# Mutating a minibinder against GlcNAc-PI de-N-acetylase

The target is a bacterial GlcNAc-PI de-N-acetylase.

Target sequence: MKKSVLAIGGHPDDMEQFAGGTLLLLKQAGYAVTIAALTDGACGSKTETAEEIVAIRLEEAQKAAEKIGAKYINLGIRDGSIEYSLENVRKIAGLIRDVNPQIIITHPSKEDYMTDHWHTGALVNWAIPEAGHKNFDADTDVPSITPQPYLYHTDPQSLVGSAGQIVQVNTIVDISDVIEQKLATFATHESQMGFLAHRKKGNAVEKTRRWAITRGEQVRVEYGEGFNQELLAEYPRRNILIEMLPGRVYTI

Starting binder: MRKFNLLLIIWMPDGKLRVRVFPKVTIEKAIEKLREIGKELGDPEIEEFLEEVIEELKKNKRKYAYFDFQLPDGDDISVIFTGVS

Here is the predicted structure of the unmutated complex.
């Protein structure tokens, strides 16, 4: 069993919000955790220039990764420019070869309001098999990897799909022991905590807690994180999170 | 005309949620629905938030949007637009 985990988000903050509890638990279980963001997050400000907010968000993401004990990598794609393209697949396949993970965690490949989220999920679905194909021209000198990583898709924003349905998940991780660490880690992204309207900002941290309560109730624990394991095509089908986090994982 | 699924989510502190869905609405219809919901809920802060959402939607050129507001009583409201056509 490989001792490496890779989480791939569209923007800085995504994997801390959607999977931070599971990443904390995996780190505590002895896995090397890498958090990657595809984009620089340049669109995440109403007042700073792109250069200013990119620098701020990089610092925030590095601090968040330190709180987990994870390595942070930014692929530097300009925010708002995630395209379903061979160029981006080559970058992601290269990252996957460099990390050589047991599992990959990423966004849904559909069922999220934000195109960057499900474009990221779709790109990762494409890139994983290519990381294992020796003749695929990935953006790295590292050879193709084997075995193919397991893939888990997080919950979408607010746990709902594009038609307003609560998305069904096939895996829930009990994160009750680390919920406060998760929320503190996510809160390190200070520039993103009050993005909408200066006068009436939402509380993204407390909303994230509520998502965890909702998922936890499904399996009778206080706080949970929801995932859909990718089972289609040639993906490995064993729910390996059960083995990686004994006693904390529920299959639904 | 651009059309959206409009989702309004009220998220309670205990993790319970209520979702209102208005599928395939134009911006004009979405404005109508947001104002109707504001009156139904009867909270001046919610009504002010929804008017701010409306103003931002009129400016927004993307096919999706997400807005969030925490009420003083602890409930949280999210308004989501997802492009459908």
């Amino acid at each position: 069993m490989k001792k490496s985990v890779l989480a791939i988000g569209g923007h800085p903050d995504d994997m801390e919000q959607f999977a931070g509890g599971t990443l904390l638990l995996l780190k505590q279980a002895g896995y090397a955790v890498t958090i990657a963001a595809l984009t620089d997050g340049a669109c995440g400000s109403k007042t700073e220039t792109a250069e200013e907010i990119v620098a701020i968000r990089l610092e925030e993401a590095q601090k968040a990764a330190e709180k987990i004990g994870a390595k942070y990598i930014n692929l530097g794609i300009r925010d708002g420019s995630i395209e379903y393209s061979l160029e981006n697949v080559r970058k992601i396949a290269g990252l996957i070869r460099d990390v050589n993970p047991q599992i990959i965690i990423t966004h849904p490949s559909k069922e999220d309001y934000m195109t960057d989220h499900w474009h990221t999920g779709a790109l990762v679905n494409w890139a994983i098999p290519e990381a294992g194909h020796k003749n695929f021209d990935a953006d790295t000198d590292v050879p193709s990897i084997t075995p193919q990583p397991y893939l888990y898709h997080t919950d979408p924003q607010s746990l709902v799909g594009s038609a307003g349905q609560i998305v069904q998940v096939n895996t829930i991780v009990d994160i009750s022991d680390v919920i406060e660490q998760k929320l503190a880690t996510f809160a390190t992204h200070e520039s993103q905590m009050g993005f909408l309207a200066h006068r009436k900002k939402g509380n993204a941290v407390e909303k994230t807690r509520r998502w965890a309560i909702t998922r936890g109730e499904q399996v009778r624990v206080e706080y949970g994180e929801g995932f859909n394991q990718e089972l289609l095509a040639e993906y490995p089908r064993r729910n390996i999170l059960i083995e990686m986090l004994p006693g904390r994982v529920y299959t639904i | 005309m651009r059309k959206f699924n409009l989702l309004l989510i009220i998220w309670m502190p205990d993790g319970k949620l209520r979702v209102r869905v208005f599928p395939k609405v134009t911006i004009e219809k979405a404005i109508e629905k947001l104002r109707e919901i504001g009156k139904e809920l009867g909270d001046p802060e919610i009504e002010e938030f929804l008017e701010e959402v409306i103003e931002e939607l009129k400016k927004n050129k993307r096919k999706y949007a997400y807005f969030d507001f925490q009420l003083p009583d602890g409930d949280d409201i999210s308004v989501i637009f997802t492009g459908v056509s």

Every structure and binding effect described here is a computational prediction, not a measurement.

## 1. p.Gly15Tyr + p.Leu17Met

First up is p.Gly15Tyr + p.Leu17Met, and the predicted call is weaker binding than the starting design. In the starting binder's second strand, Gly15 makes a backbone hydrogen bond to target Thr214, and Leu17 rests against target Ile166. The mutant cannot be placed reliably on the target, and neither mutation can be blamed alone. The starting design remains the current lead.

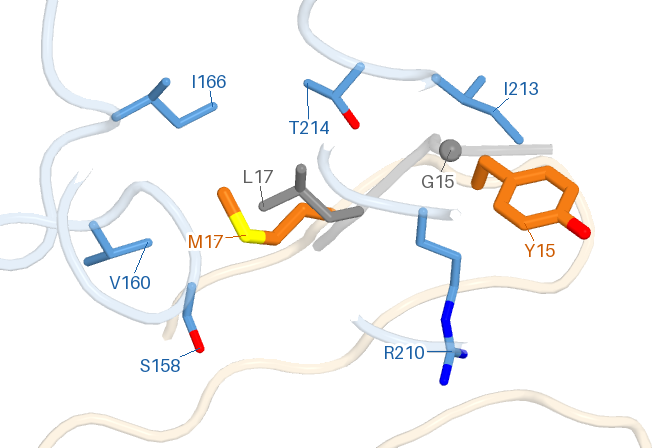
The p.Gly15Tyr + p.Leu17Met sites, with old side chains gray, new ones orange, and target residues including Ile166 and Thr214 blue. The close-ups each come from a single predicted structure, whose polar contacts are dashed; the text follows the consensus of the predictions, so the two can differ.

## 2. p.Trp11Ile + p.Met12Ile

In silico, p.Trp11Ile + p.Met12Ile should lower affinity sharply. Binder Trp11, on the first strand, lies against target Ser158, Leu159, Arg210 and Trp211, whereas binder Met12 only grazes that arginine. Losing the broad indole ring is the likelier cause, though this double mutant gives no trustworthy pose to check.

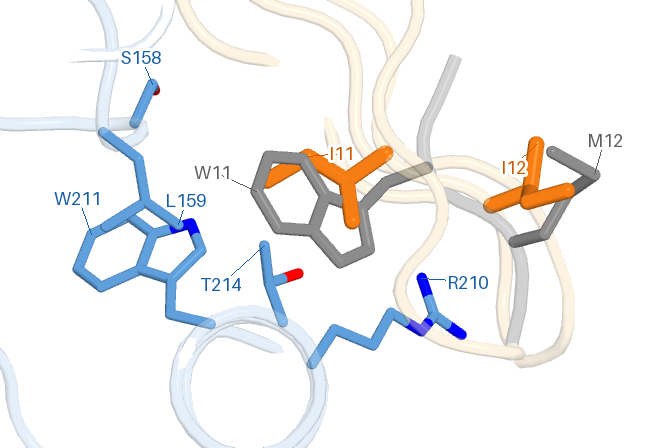
The p.Trp11Ile + p.Met12Ile sites with target Ser158, Leu159, Arg210 and Trp211.

## 3. p.Glu56Lys + p.Asp68Asn

With p.Glu56Lys + p.Asp68Asn, the binder is predicted to bind far more weakly than the current lead. Its Glu56, on the second helix, hardly reaches the target, but its Asp68, on the third strand, forms a salt bridge with target Lys207. Asparagine keeps the shape and drops the charge, which may explain the loss, although the mutations are not separated and the new pose is uncertain.

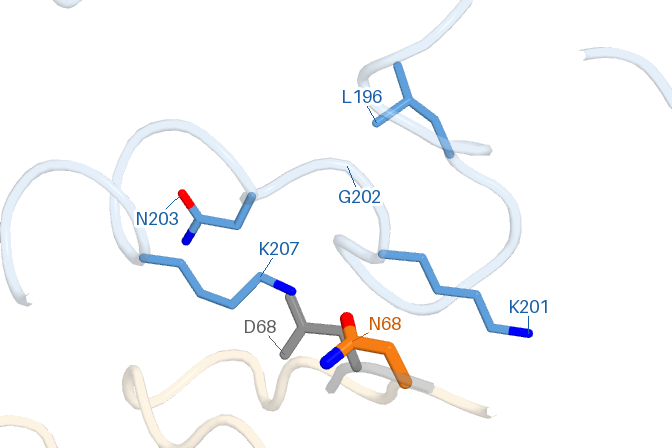
The p.Asp68Asn site with target Asn203 and Lys207.

## 4. p.Met12His + p.Ser78Glu

Where p.Met12His + p.Ser78Glu is made, computed affinity climbs. Binder position 12 skims target Arg210 both before and after. On the binder's fourth strand, Ser78 hydrogen-bonds to target Lys207, while the longer Glu78 lies along that lysine and hydrogen-bonds to target Ser158.

An acid near a lysine is plausibly helpful, but the credit belongs to the pair. Although binder Phe67 loses contact with target Leu196, this mutant becomes the current lead.

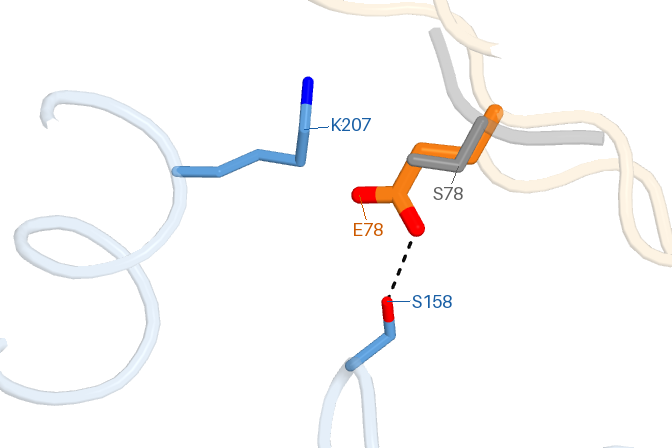
The p.Ser78Glu site with target Ser158 and Lys207.

## 5. p.Leu7Phe

Carrying p.Leu7Phe, the binder is expected to attach much less firmly. On its first strand, Phe7 keeps leucine's contact with target Gly164 and adds target Ser162, but binder Tyr66 parts from target Gln157. The bulkier ring may disturb how the sheet sits, though the contacts do not account for so large a drop.

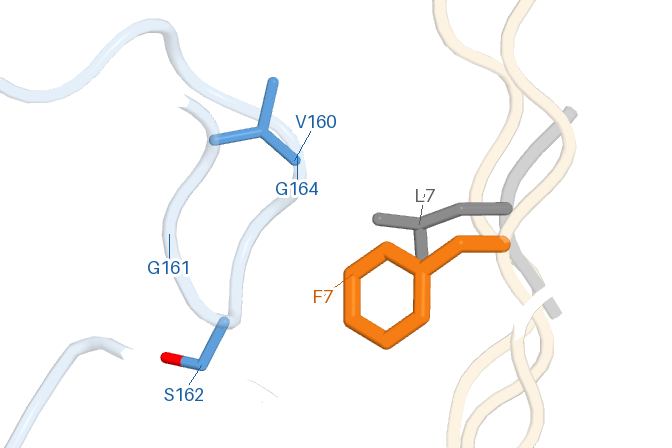
The p.Leu7Phe site with target Ser162 and Gly164.

## 6. p.His12Asp + p.Pro13Lys

For p.His12Asp + p.Pro13Lys, the predicted call is reduced binding. Binder position 12 stays marginal. Pro13, in a binder loop, sits against target Arg210, while its replacement only brushes target Arg210 and Ile213. Lysine gives up proline's rigidity and puts a positive charge near arginine, so it could be responsible, but the aspartate may contribute too.

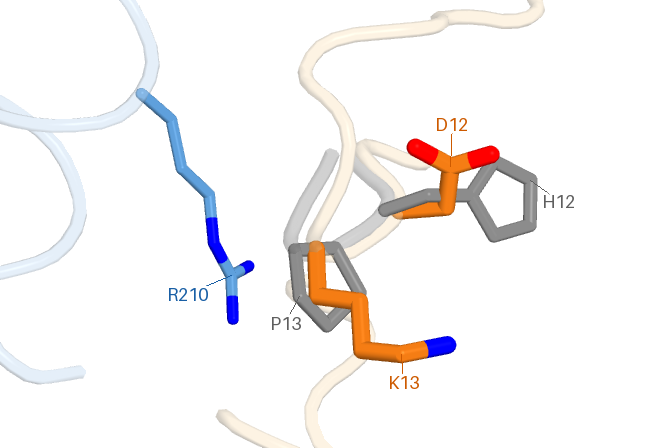
The p.His12Asp + p.Pro13Lys sites with target Arg210.

## 7. p.Asn5Ser

In silico, p.Asn5Ser should leave affinity about where it is. Either residue at this first-strand binder position hydrogen-bonds to the backbone of target Ser162, so the two small polar side chains seem to do the same job. The current lead keeps Asn5.

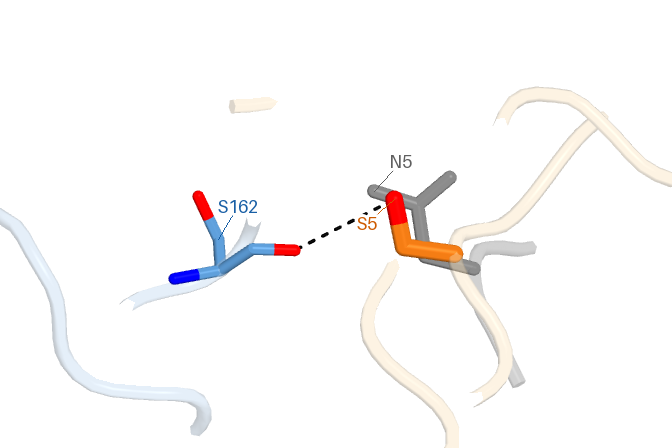
The p.Asn5Ser site with target Ser162.

## 8. p.Phe69Pro

The p.Phe69Pro mutant is modelled as binding more weakly than the current lead. Binder Phe69 has only glancing contact with target Lys201 and Gly202. Proline meets target Arg199 instead, and the pose shifts: binder Trp11 loses its backbone hydrogen bond to target Arg210, and binder Tyr64 leaves target Tyr113 and Met114. Proline restricts the backbone and lacks an amide hydrogen, so it probably distorts the third strand.

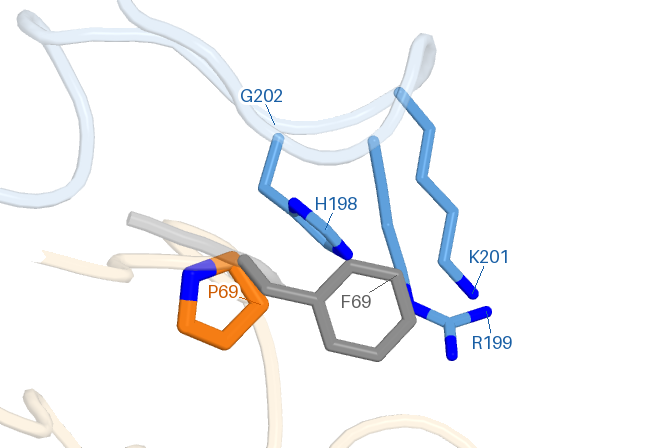
The p.Phe69Pro site with target Arg199, Lys201 and Gly202.

## 9. p.Gly74Glu

With p.Gly74Glu in place, predicted affinity falls steeply. This fourth-strand binder position keeps its backbone hydrogen bond to target Arg210, and binder Asp76 gains a salt bridge to the same arginine. However, binder Tyr66 no longer rests on target Tyr113 and Gln157. Accommodating a side chain here may cost good packing elsewhere.

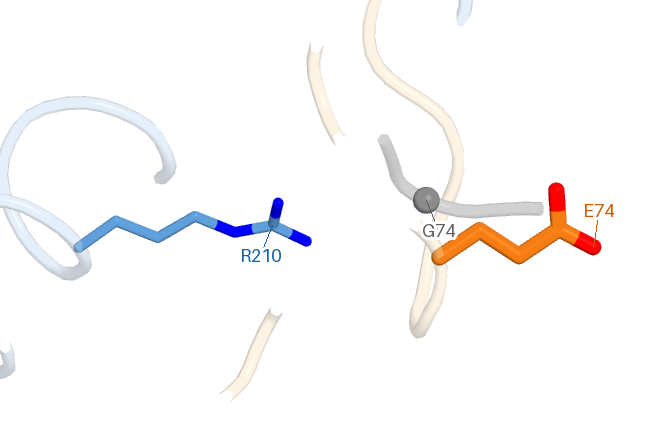
The p.Gly74Glu site with target Arg210.

## 10. p.Tyr64Arg

Carrying p.Tyr64Arg, the binder is expected to hold the target less firmly. Its third-strand Tyr64 lies against target Tyr113 and Met114, whereas arginine merely skims target Met114 and Thr115. This largely hydrophobic patch seems to suit a flat ring better than a flexible, charged chain.

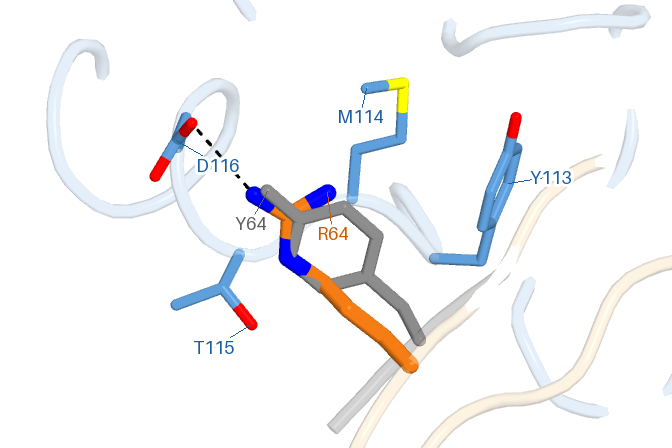
The p.Tyr64Arg site with target Tyr113, Met114 and Thr115.

## 11. p.Gln70Met

Next is p.Gln70Met, and the predicted call is enhanced binding. On the binder's third strand, Gln70 makes only faint contacts, while Met70 settles against target Asn203 and Glu206. Methionine is flexible and sheds water more easily than an amide, which may help it fit against the carbon portions of these polar residues. It joins the current lead.

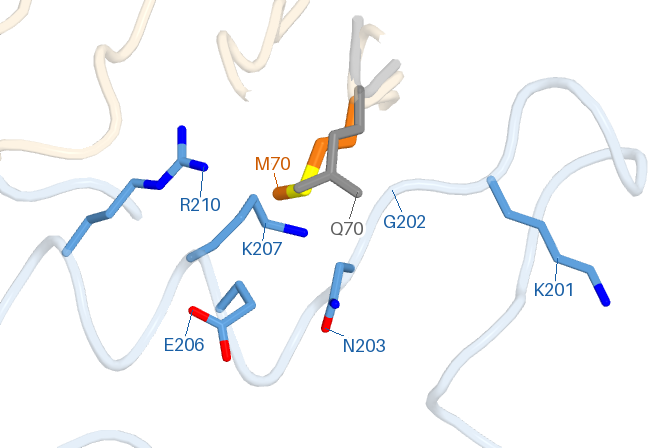
The p.Gln70Met site with target Asn203 and Glu206.

## 12. p.Leu17Phe

In silico, p.Leu17Phe should raise affinity. Binder Phe17 retains leucine's contact with target Ile166 and also reaches target Val160. The larger ring presumably covers more of this hydrophobic patch, outweighing a lost contact between binder Arg62 and target Cys43. The mutation is carried forward.

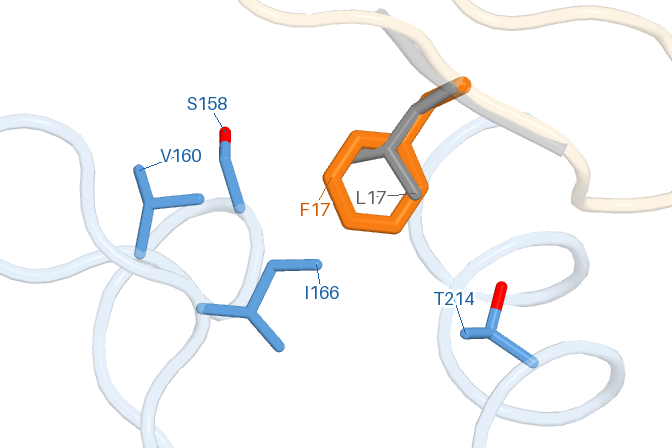
The p.Leu17Phe site with target Val160 and Ile166.

## 13. p.Gly15Asp

The p.Gly15Asp mutant is predicted to bind far more weakly than the current lead. Glycine's backbone hydrogen bond to target Thr214 disappears, and aspartate finds no lasting partner. Binder Trp11 also comes off target Ser158 and Leu159, suggesting that the added side chain unseats the neighboring strand as well.

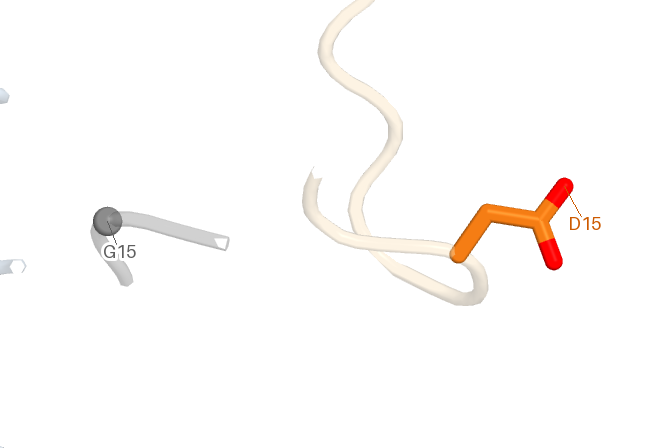
The p.Gly15Asp site, with the old binder overlaid on the new pose and no target residue near enough to draw.

## 14. p.Trp11Val + p.Tyr64Arg

Where p.Trp11Val + p.Tyr64Arg is made, computed affinity plunges. Binder Val11 holds on to target Arg210 but loses target Ser158, Leu159 and Trp211. Binder Arg64 trades ring packing for a hydrogen bond to the backbone of target Tyr113. The arginine alone costs less in mutant 10, albeit on an earlier lead, so removing the indole probably adds to the damage.

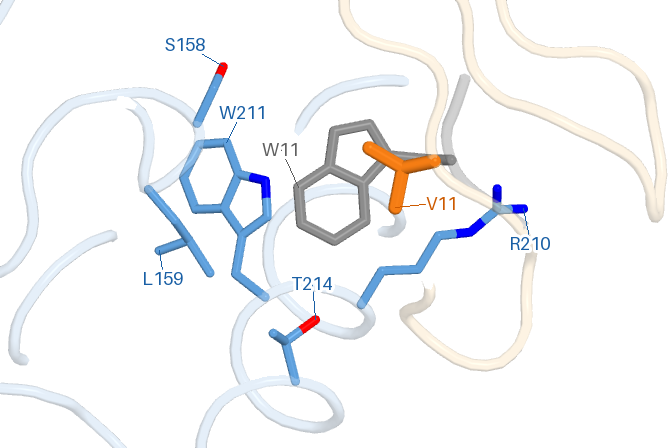
The p.Trp11Val site with target Ser158, Leu159, Arg210 and Trp211.

## 15. p.Lys24Asn

Carrying p.Lys24Asn, the binder is expected to attach about as firmly as before. Neither residue at this second-strand position has a persistent target contact, which fits the neutral result. The current lead keeps Lys24.

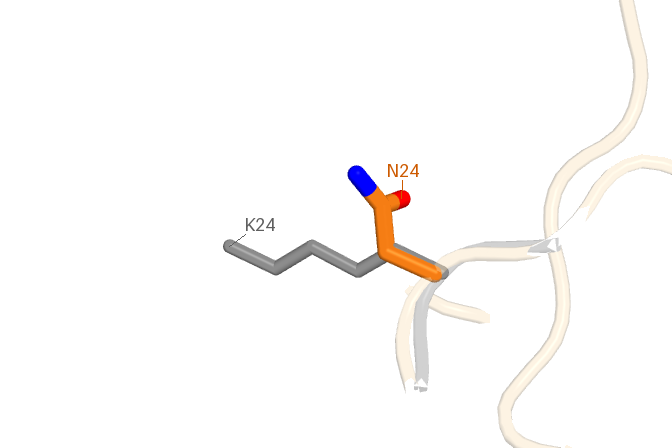
The p.Lys24Asn site, with no target residue near enough to draw.

## 16. p.Gly15Trp

For p.Gly15Trp, the predicted call is greatly reduced binding. Tryptophan loses the backbone hydrogen bond to target Thr214 and makes no stable contact in return, while binder Asn5, Leu7 and Trp11 all lose contacts. Since an acid and a large aromatic fare similarly, the position probably depends on glycine's small size or backbone freedom.

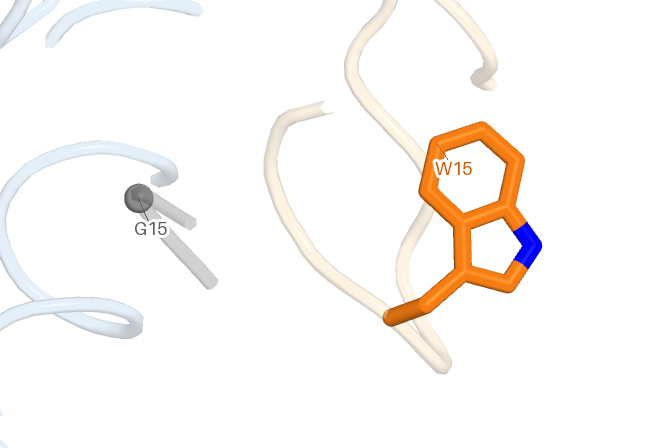
The p.Gly15Trp site, with the old binder overlaid on the new pose and no target residue within drawing range.

## 17. p.Asp68Leu

In silico, p.Asp68Leu should lower affinity drastically. The salt bridge to target Lys207 is gone, and binder Leu68 instead makes a backbone-to-backbone hydrogen bond with target His198. Binder Tyr64 and Tyr66 also lose some packing. Together with the asparagine in mutant 3, this points to a need for negative charge here.

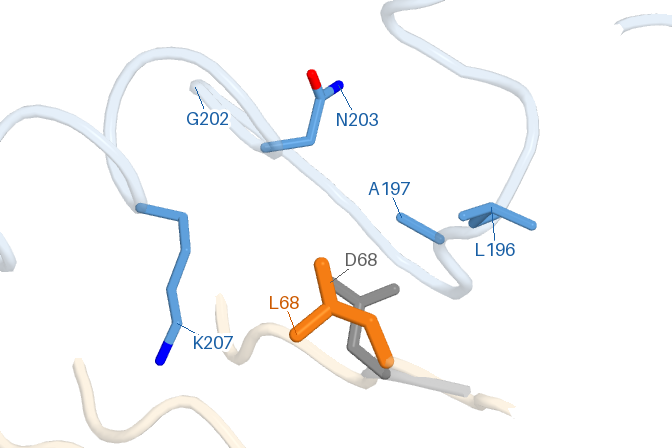
The p.Asp68Leu site with target Asn203 and Lys207.

## 18. p.Gly74Tyr

The p.Gly74Tyr mutant is modelled as binding far more weakly than the current lead. Binder position 74 still hydrogen-bonds through its backbone to target Arg210, but binder Trp11 loses its own bond to that arginine, and binder Tyr66 leaves target Gln157. As with glutamate, a side chain here appears to strain the wider fit.

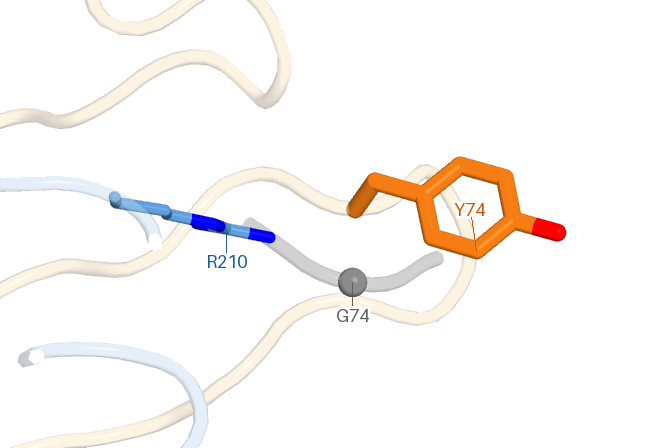
The p.Gly74Tyr site with target Arg210.

## The resulting design and what the target wants

The best design is mutant 12, which carries p.Met12His + p.Leu17Phe + p.Gln70Met + p.Ser78Glu. It is predicted to bind far better than the starting design, and its interface is modelled with confidence.

Final binder: MRKFNLLLIIWHPDGKFRVRVFPKVTIEKAIEKLREIGKELGDPEIEEFLEEVIEELKKNKRKYAYFDFMLPDGDDIEVIFTGVS

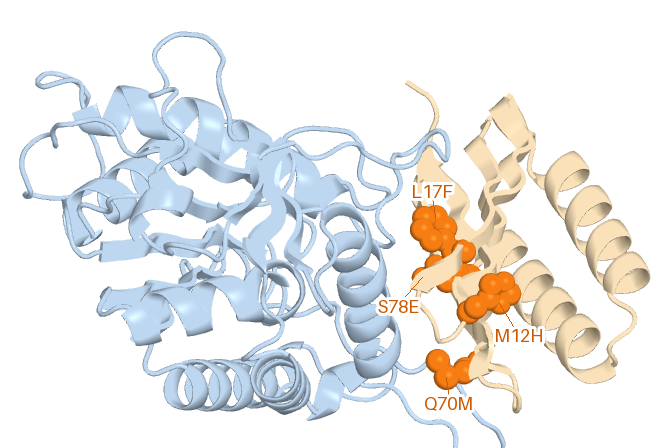
The whole final complex, with the target pale blue, the binder pale orange, and side chains that differ from the start as orange spheres.

The predictions favor a binder sheet with well-placed aromatics: Trp11 against target Ser158, Leu159, Arg210 and Trp211, Phe17 over target Val160 and Ile166, and Tyr64 on target Tyr113 and Met114. Binder Tyr66 is never mutated, but its contact with target Gln157 vanishes in several mutants predicted to be weaker.

They also favor an acid at binder position 68 to pair with target Lys207, and methionine at binder position 70 beside target Asn203. Binder Glu78, which hydrogen-bonds to target Ser158, is supported only in combination with binder His12. At binder position 5, either asparagine or serine serves.

Finally, the predictions favor keeping binder Gly15 and Gly74, whose backbones bond to target Thr214 and Arg210, respectively. In the binder, they argue against adding side chains at those glycines, shrinking Trp11, neutralizing Asp68, or introducing phenylalanine at 7, arginine at 64 or proline at 69.